# Fitting a helical minibinder to a PqqD family protein

The target, a PqqD family protein, poses a problem of oil beside charge. Its site is a patch of methionines, valines and aromatic rings, bordered by basic side chains and acidic loops, and a binder must accommodate both.

Target sequence: MSKVVDITDKLNFEESPKLVIRGELYTVNDSAEAMLKMMAYFDDQPTAKTVVEVYEILFSEEDRNRINALKLNFQDLTTIIKAAMDLVRGADDDEESPS

Starting 78-residue binder: SRRARHEARLREIAREMEEAARSMTRTELLLAELALEIRLFFIRLYAKGTGTEKDETIRELASEVRVQIAVLKRALAQ

Predicted complex (target, then binder):
């Protein structure tokens, strides 16, 4: 006898987090698929290629085009990537915040 | 004790990173700091996905990376 279970009520369906830059919204990809892709890098030492790949996983091509159009320096881009990673980590990091 | 050995290792890691940072340009410091932030992010994601968040080895590895990040951030603040 096959069982069918509806687990809809057990799922959160939370919207992805967003960054605001100069009043514009940018969506951070915190999907399970994105997380699985990044977990594949666990044993690798991050390189410049890894930084580019993380940027491409966290932000859609459309949002990356809008970010690139801001003509940011490298420090500003690193700030954006770090902010995105913090949003993906969410509540787990609140108690260890640098403030 | 394990705690005392870990704290001594953290001090050694900090000293080594401070020495390495002295020879880095600002761009190299920014890239290194971001790379370490990414490594810490991967460690935390791995720990959550495997249920090892409370594993002492995982916690110690994360602490080592946080110390390296702190050193690089101080160098960038110069």
């Amino acid at each position: 006898m096959s069982k069918v279970v509806d687990i809809t009520d057990k799922l959160n369906f939370e919207e992805s987090p967003k960054l605001v830059i100069r009043g514009e919204l940018y969506t951070v990809n915190d999907s399970a698929e994105a997380m699985l892709k990044m977990m594949a890098y666990f044993d690798d030492q991050p390189t410049a290629k890894t930084v580019v790949e993380v940027y491409e996983i966290l932000f859609s091509e459309e949002d990356r085009n809008r970010i690139n159009a801001l003509k940011l320096n490298f420090q500003d881009l690193t700030t954006i990537i770090k902010a995105a990673m913090d949003l993906v980590r969410g509540a787990d990091d609140d108690e260890e915040s640098p403030s | 004790s394990r705690r005392a050995r870990h704290e001594a290792r953290l001090r050694e890691i900090a000293r080594e990173m401070e020495e390495a940072a002295r020879s880095m340009t600002r761009t190299e410091l920014l890239l290194a700091e971001l790379a370490l932030e990414i490594r810490l992010f991967f460690i935390r994601l791995y720990a959550k996905g495997t249920g090892t968040e409370k594993d002492e080895t995982i916690r110690e590895l994360a602490s080592e990376v946080r110390v390296q990040i702190a050193v690089l951030k101080r160098a960038l603040a110069q």

All structures and binding outcomes here are computed predictions, not measurements. Each round tests swaps on the working design, the best so far. Residues belong to the binder unless marked as the target's.

## 1. Is p.Arg39Asn + p.Leu45Lys a stronger or weaker predicted binder than the starting design?

Far weaker, with no reliable placement on the target. On helix 2, Arg39 rests against target Pro46, and Leu45 against target Met35, Met38 and Met39. Lysine's charge probably suits that oily pocket poorly.

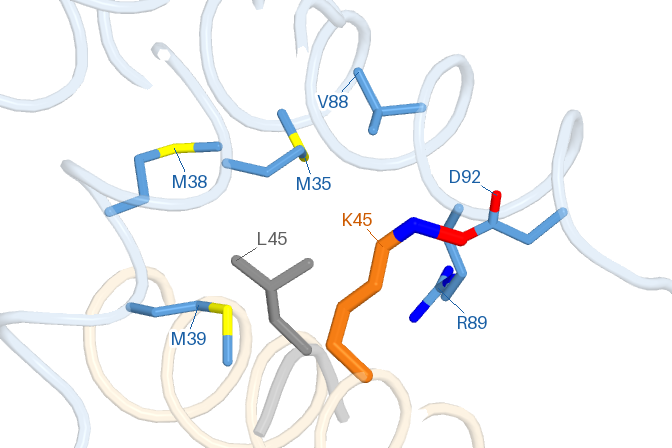
p.Leu45Lys near target Met35, Met38 and Met39, with the old side chain gray, the new one orange and target residues blue. Here and below, any dashes link polar atoms that lie close in one sampled model; the text goes by what most predictions agree on, which may be fewer bonds.

## 2. Does p.Glu37Lys + p.Arg66Phe retain, exceed or fall short of the working design's modelled binding?

It falls short. Lys37 gains a salt bridge to target Glu96 but stays beside target Lys82, where it may be repelled. Phe66, on helix 3, meets target Glu95 and Glu96, unpromising partners for an oily ring.

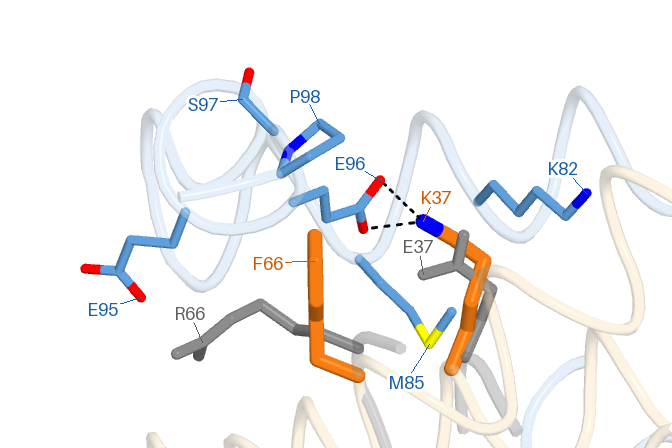
p.Glu37Lys + p.Arg66Phe near target Lys82, Glu95 and Glu96.

## 3. Would p.Ile38Asn + p.Phe42Leu mature predicted affinity?

No, it erodes it sharply, and the pose becomes uncertain. Ile38 sits among target Pro46, Val51, Val54 and Met85, with Phe42 alongside. Burying a polar asparagine there is the likelier problem, though neither swap is tested alone.

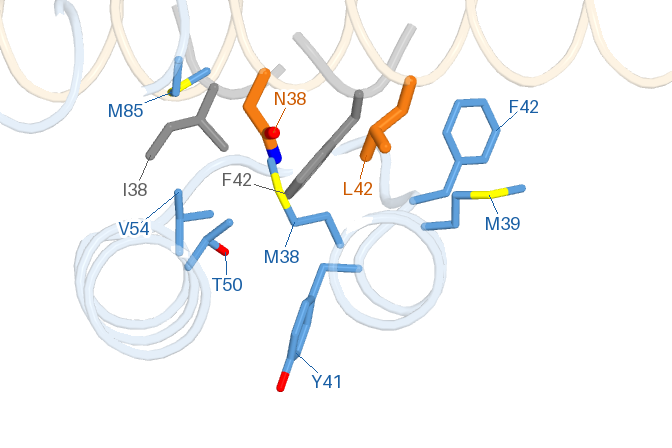
p.Ile38Asn + p.Phe42Leu near target Met38, Tyr41, Val54 and Met85.

## 4. Would p.Arg44Ala + p.Leu45Glu + p.Tyr46Phe hurt the modelled grip?

Yes, it weakens it, leaving no trustworthy pose. Ala44 removes a like-charge pairing with target Arg89, and Phe46 keeps a ring where tyrosine meets target Phe42. Suspicion falls on Glu45, a charge aimed at the methionines.

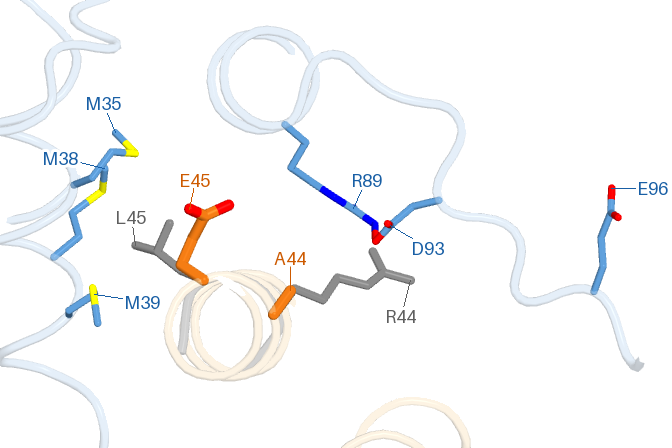
p.Arg44Ala + p.Leu45Glu near target Met35, Met38, Met39 and Arg89.

## 5. Is p.Arg26Gln + p.Leu31Tyr + p.Ala35Trp + p.Arg39Gln predicted to be affinity-enhancing, affinity-reducing or neutral?

Affinity-reducing, and the docking is unclear. Arg26 normally hydrogen-bonds to target Gln75, Leu31 touches target Phe74, and Ala35 and Arg39 flank target Pro46. Two bulky new rings may crowd this stretch.

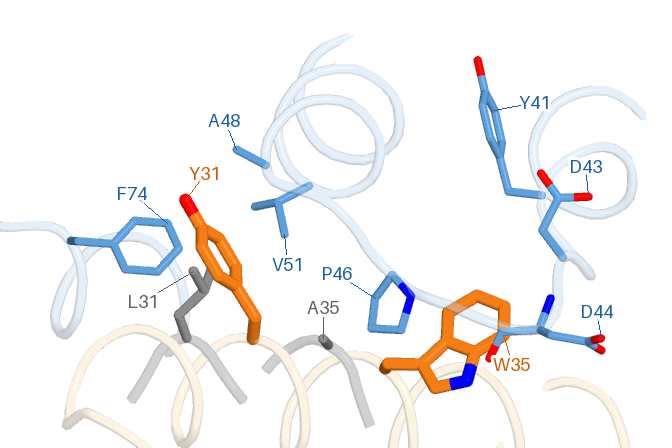
p.Leu31Tyr + p.Ala35Trp near target Pro46, Ala48 and Phe74.

## 6. Is p.Leu61Lys + p.Ala62Lys a stronger or weaker predicted binder?

Stronger, so it becomes the working design. Neither helix 3 position had a lasting contact. Now Lys61 lies against target Phe42 and Lys62 forms a salt bridge with target Asp94, while Arg39 gains a hydrogen bond to the target Phe42 backbone. Lysine's long arm and charged tip plausibly suit this mixed rim.

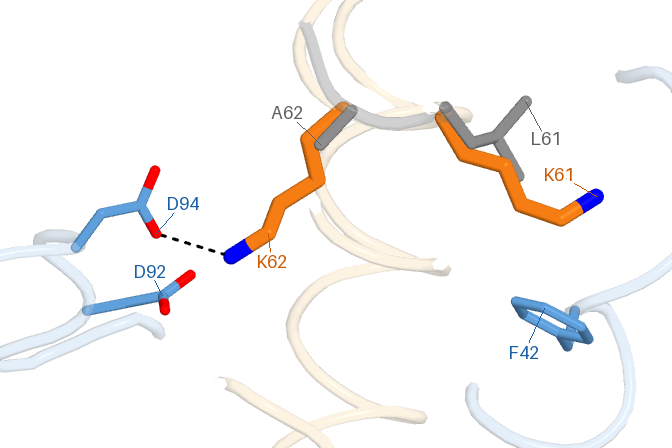
p.Leu61Lys + p.Ala62Lys near target Phe42, Asp92 and Asp94.

## 7. Does p.Leu31Ile + p.Arg59Lys retain, exceed or fall short of the working design's modelled binding?

It falls short. Ile31 keeps target Phe74 but loses target Ala48, and Lys59 gives up a faint touch on target Asp94. These small changes do not clearly explain the drop.

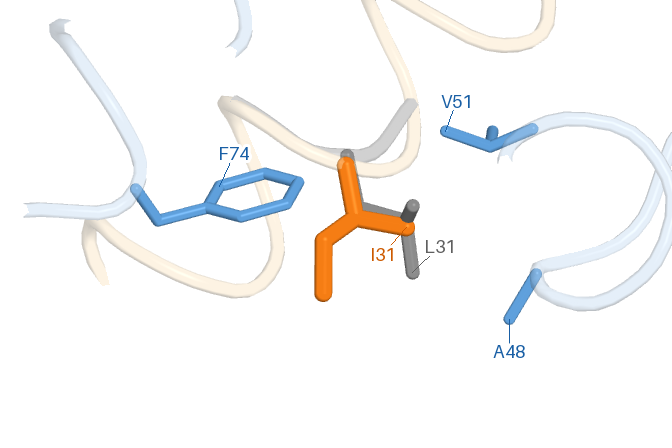
p.Leu31Ile near target Ala48, Val51 and Phe74.

## 8. Would p.Phe42Arg + p.Lys61Arg mature predicted affinity?

No, it erodes it. Arg42 hydrogen-bonds to the target Met38 backbone but abandons phenylalanine's packing with target Tyr41, Thr50 and Val54. Arg61 trades target Phe42 for a salt bridge to target Asp43. The polar gains apparently cannot repay the lost packing.

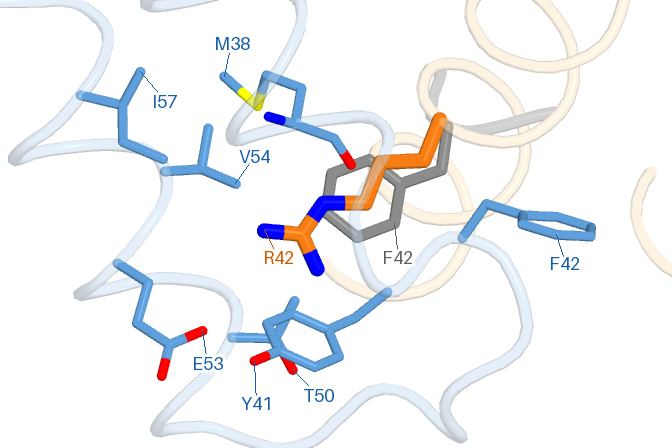
p.Phe42Arg near target Met38, Tyr41, Phe42 and Val54.

## 9. Would p.Arg44Asp + p.Tyr46Trp hurt the modelled grip?

No, it holds about steady, and the working design stays. Asp44 turns the like-charge pairing with target Arg89 into a salt bridge, while Trp46 leaves target Phe42 and only grazes target Met39. Gain and loss may cancel.

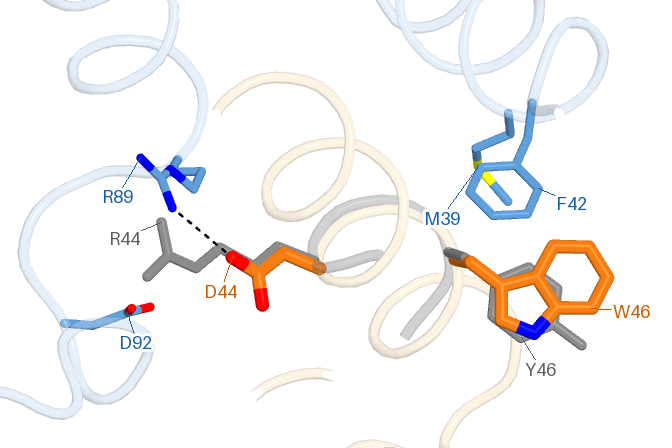
p.Arg44Asp + p.Tyr46Trp near target Met39, Phe42 and Arg89.

## 10. Is p.Ala35Lys + p.Ile38Lys + p.Arg44Trp predicted to be affinity-enhancing, affinity-reducing or neutral?

Strongly affinity-reducing. Lys35 reaches target Asp43, and Trp44 covers target Val88 and Arg89. But Lys38, despite a hydrogen bond to the target Tyr41 backbone, loses target Pro46, Val51 and Met85. As with asparagine, polarity here looks costly.

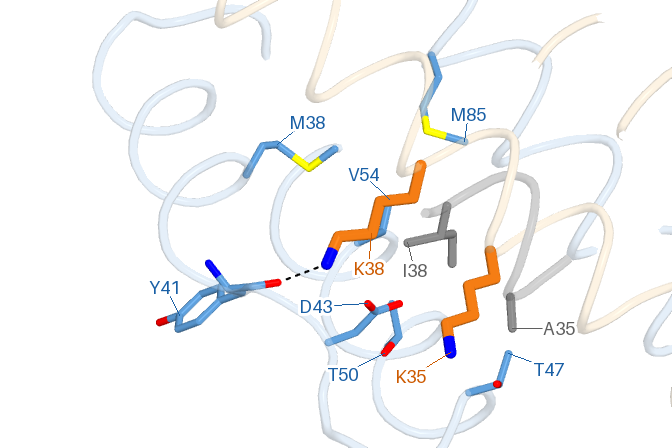
p.Ala35Lys + p.Ile38Lys near target Tyr41, Asp43, Val54 and Met85.

## 11. Is p.Leu31Met + p.Phe41Trp + p.Arg66Leu a stronger or weaker predicted binder?

Weaker. Met31 adds target Val51 and Trp41 adds target Arg89, but Leu66 forfeits a salt bridge to target Asp94. Ile38 also slips off target Pro46, and Ile58 off target Phe42, so the bigger ring may shift the fit.

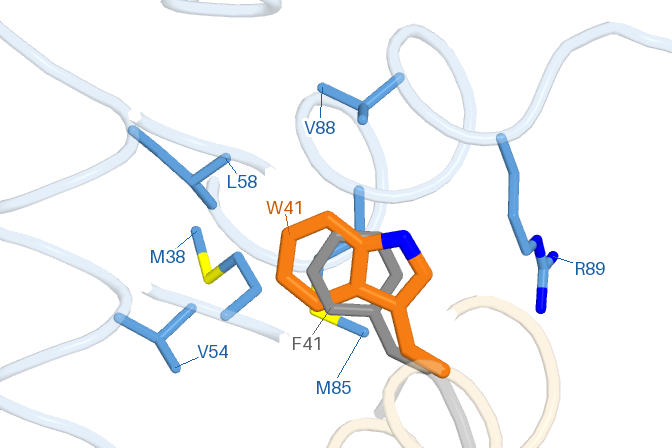
p.Phe41Trp near target Met38, Met85, Val88 and Arg89.

## 12. Does p.Leu31Lys + p.Leu34Gln + p.Glu37Asp retain, exceed or fall short of the working design's modelled binding?

It falls short. Lys31 lets go of the target, and Gln34 keeps only target Thr78, losing target Val51, Ile81 and Lys82. Asp37 pairs with target Lys82, but Glu33 stops doing so. This end of helix 2 seems to loosen without its leucines.

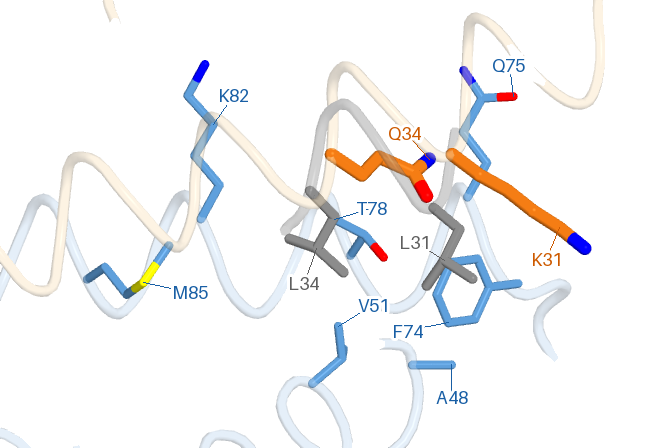
p.Leu31Lys + p.Leu34Gln near target Val51, Phe74, Thr78 and Lys82.

## 13. Would p.Ala35Glu + p.Glu37Gln + p.Ile38Leu + p.Lys62Glu mature predicted affinity?

No, it stays about flat, so nothing carries forward. Leu38 keeps isoleucine's partners and adds target Thr50, suggesting another oily residue fits. Glu35 hydrogen-bonds to the target Ala48 backbone and Gln37 leans on target Lys82, while Glu62 loses the bridge to target Asp94.

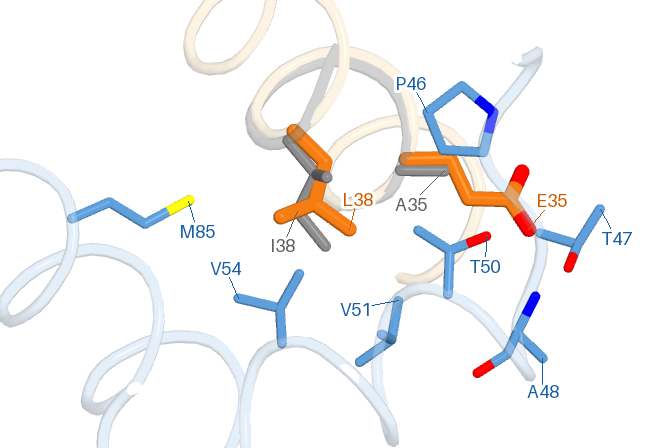
p.Ala35Glu + p.Ile38Leu near target Pro46, Ala48, Thr50 and Val54.

## 14. Would p.Leu31Gly + p.Phe42Ile + p.Lys54Arg hurt the modelled grip?

No, it improves it greatly, and all three swaps are kept. Gly31 only brushes target Phe74. Ile42 retains target Met38 and Tyr41, exchanging target Thr50 and Val54 for target Phe42. Loop position 54 stays out of contact.

Smaller side chains may let the helix settle differently: Ala35 now presses on target Pro46, and Arg44's like-charge pairing with target Arg89 disappears. No single swap can claim the gain.

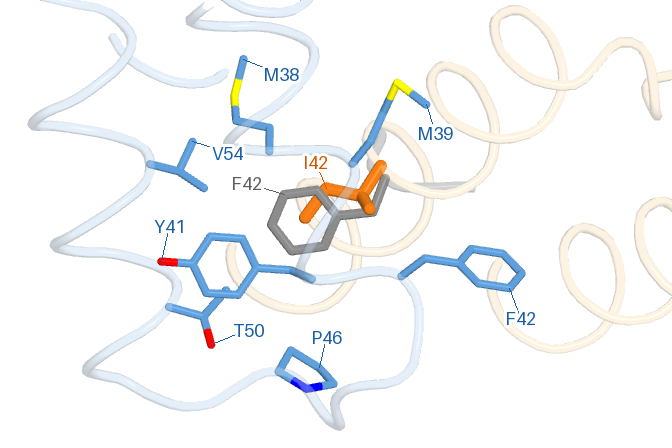
p.Phe42Ile near target Met38, Tyr41, Phe42 and Val54.

## 15. Is p.Leu36Tyr + p.Gly49Ala + p.Glu53Arg + p.Val65Ala predicted to be affinity-enhancing, affinity-reducing or neutral?

Affinity-enhancing, and this becomes the working design. Tyr36 reaches target Pro46, which leucine did not, and Ala49 firms up a glancing contact with target Met39. Loop residue Arg53 leaves target Ala91 to skim target Asp93, while position 65 remains unengaged. The added nonpolar packing plausibly helps.

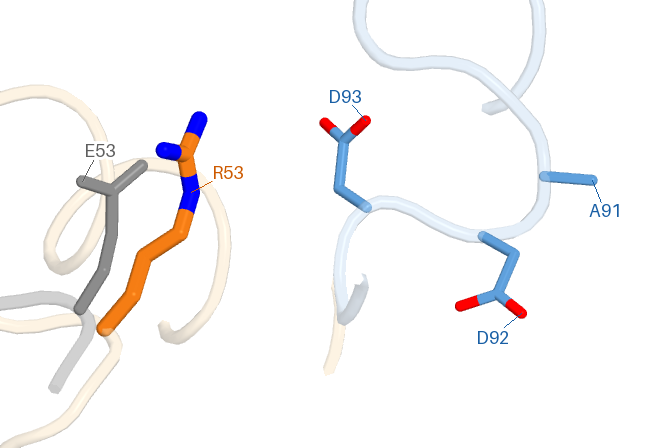
p.Glu53Arg near target Ala91, Asp92 and Asp93.

## 16. Is p.Leu30Met + p.Phe41Trp + p.Tyr46Asn + p.Arg53Ser a stronger or weaker predicted binder?

Far weaker. Met30 keeps target Phe74 and Gln75, Asn46 touches target Met39 and Phe42, and Ser53 disengages. Trp41 reaches further, to target Val54, Leu58 and Arg89, yet Leu45 loses target Met39 and Arg26 its hydrogen bond. Again, tryptophan may displace its neighbors.

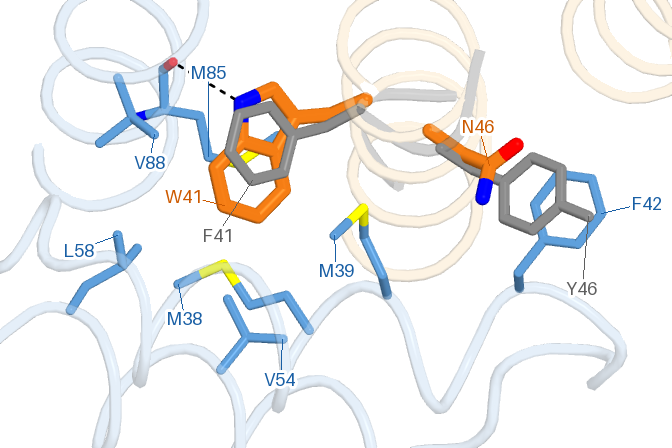
p.Phe41Trp + p.Tyr46Asn near target Met39, Phe42, Val54 and Leu58.

## 17. Does p.Arg26Lys + p.Arg59Gln + p.Lys62Met retain, exceed or fall short of the working design's modelled binding?

It retains it, and the working design is unchanged. Position 26 loses its hydrogen bond to target Gln75, and positions 59 and 62 lose fleeting contacts with the target's acidic tail. These exposed links appear dispensable by now.

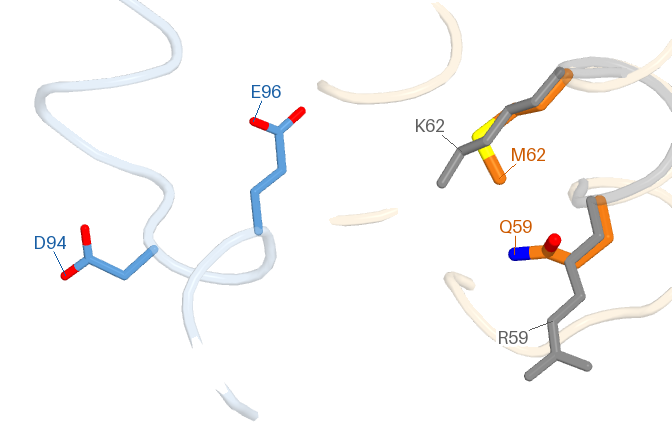
p.Arg59Gln + p.Lys62Met near target Asp94 and Glu96.

## 18. Would p.Arg39Pro + p.Ile43Phe + p.Leu45Ile mature predicted affinity?

No, it erodes it badly. Pro39 loses arginine's hydrogen bonds to the backbone of target Phe42 and Asp44, and proline tends to disrupt helices. Phe43 keeps target Phe42, but Ile45 loses target Met38, so shape may matter even among oily residues.

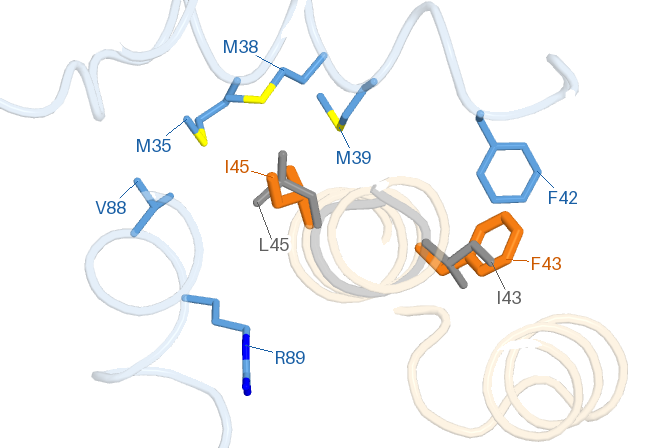
p.Ile43Phe + p.Leu45Ile near target Met35, Met38, Met39 and Phe42.

## What this target wants

The best design comes from round 15 and includes the swaps of rounds 6 and 14. Its modelled interface is confident, and its predicted binding is far better than the start's.

Final sequence: SRRARHEARLREIAREMEEAARSMTRTELLGAELAYEIRLFIIRLYAKATGTRRDETIREKKSEARVQIAVLKRALAQ

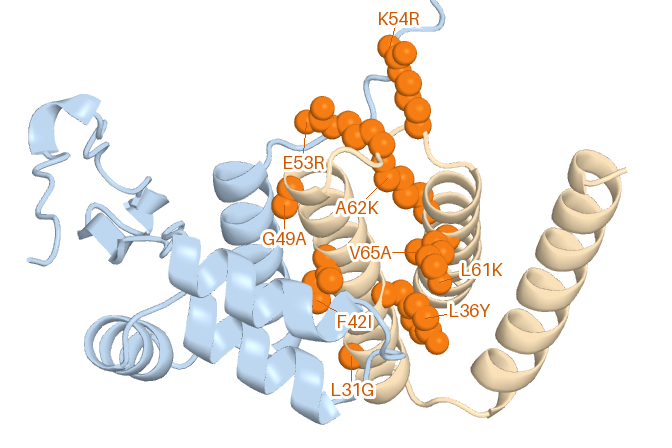
The final complex, with the target pale blue, the binder pale orange and side chains that differ from the start as orange spheres.

The predictions favor an oily face on helix 2: Leu34 against target Val51 and Ile81, isoleucine or leucine at 38 against target Val54 and Met85, Phe41 against target Met38 and Val88, and Leu45 among the methionines. Ile42, Ile43 and Tyr46 gather around target Phe42, joined by Ile58 and Lys61 from helix 3.

At the edges, they favor Arg39 bonding to the target backbone, Glu33 opposite target Lys82, Leu30 on target Phe74, Tyr36 on target Pro46 and a small Ala49 on target Met39. Glycine at 31 comes with the largest gain, though always alongside other swaps.

They disfavor polar or charged side chains at 34, 38, 42 and 45, tryptophan at 41 and proline at 39. Since swaps came in groups, these preferences are inferences, but in the models a new salt bridge at the rim does not make up for lost packing in the center.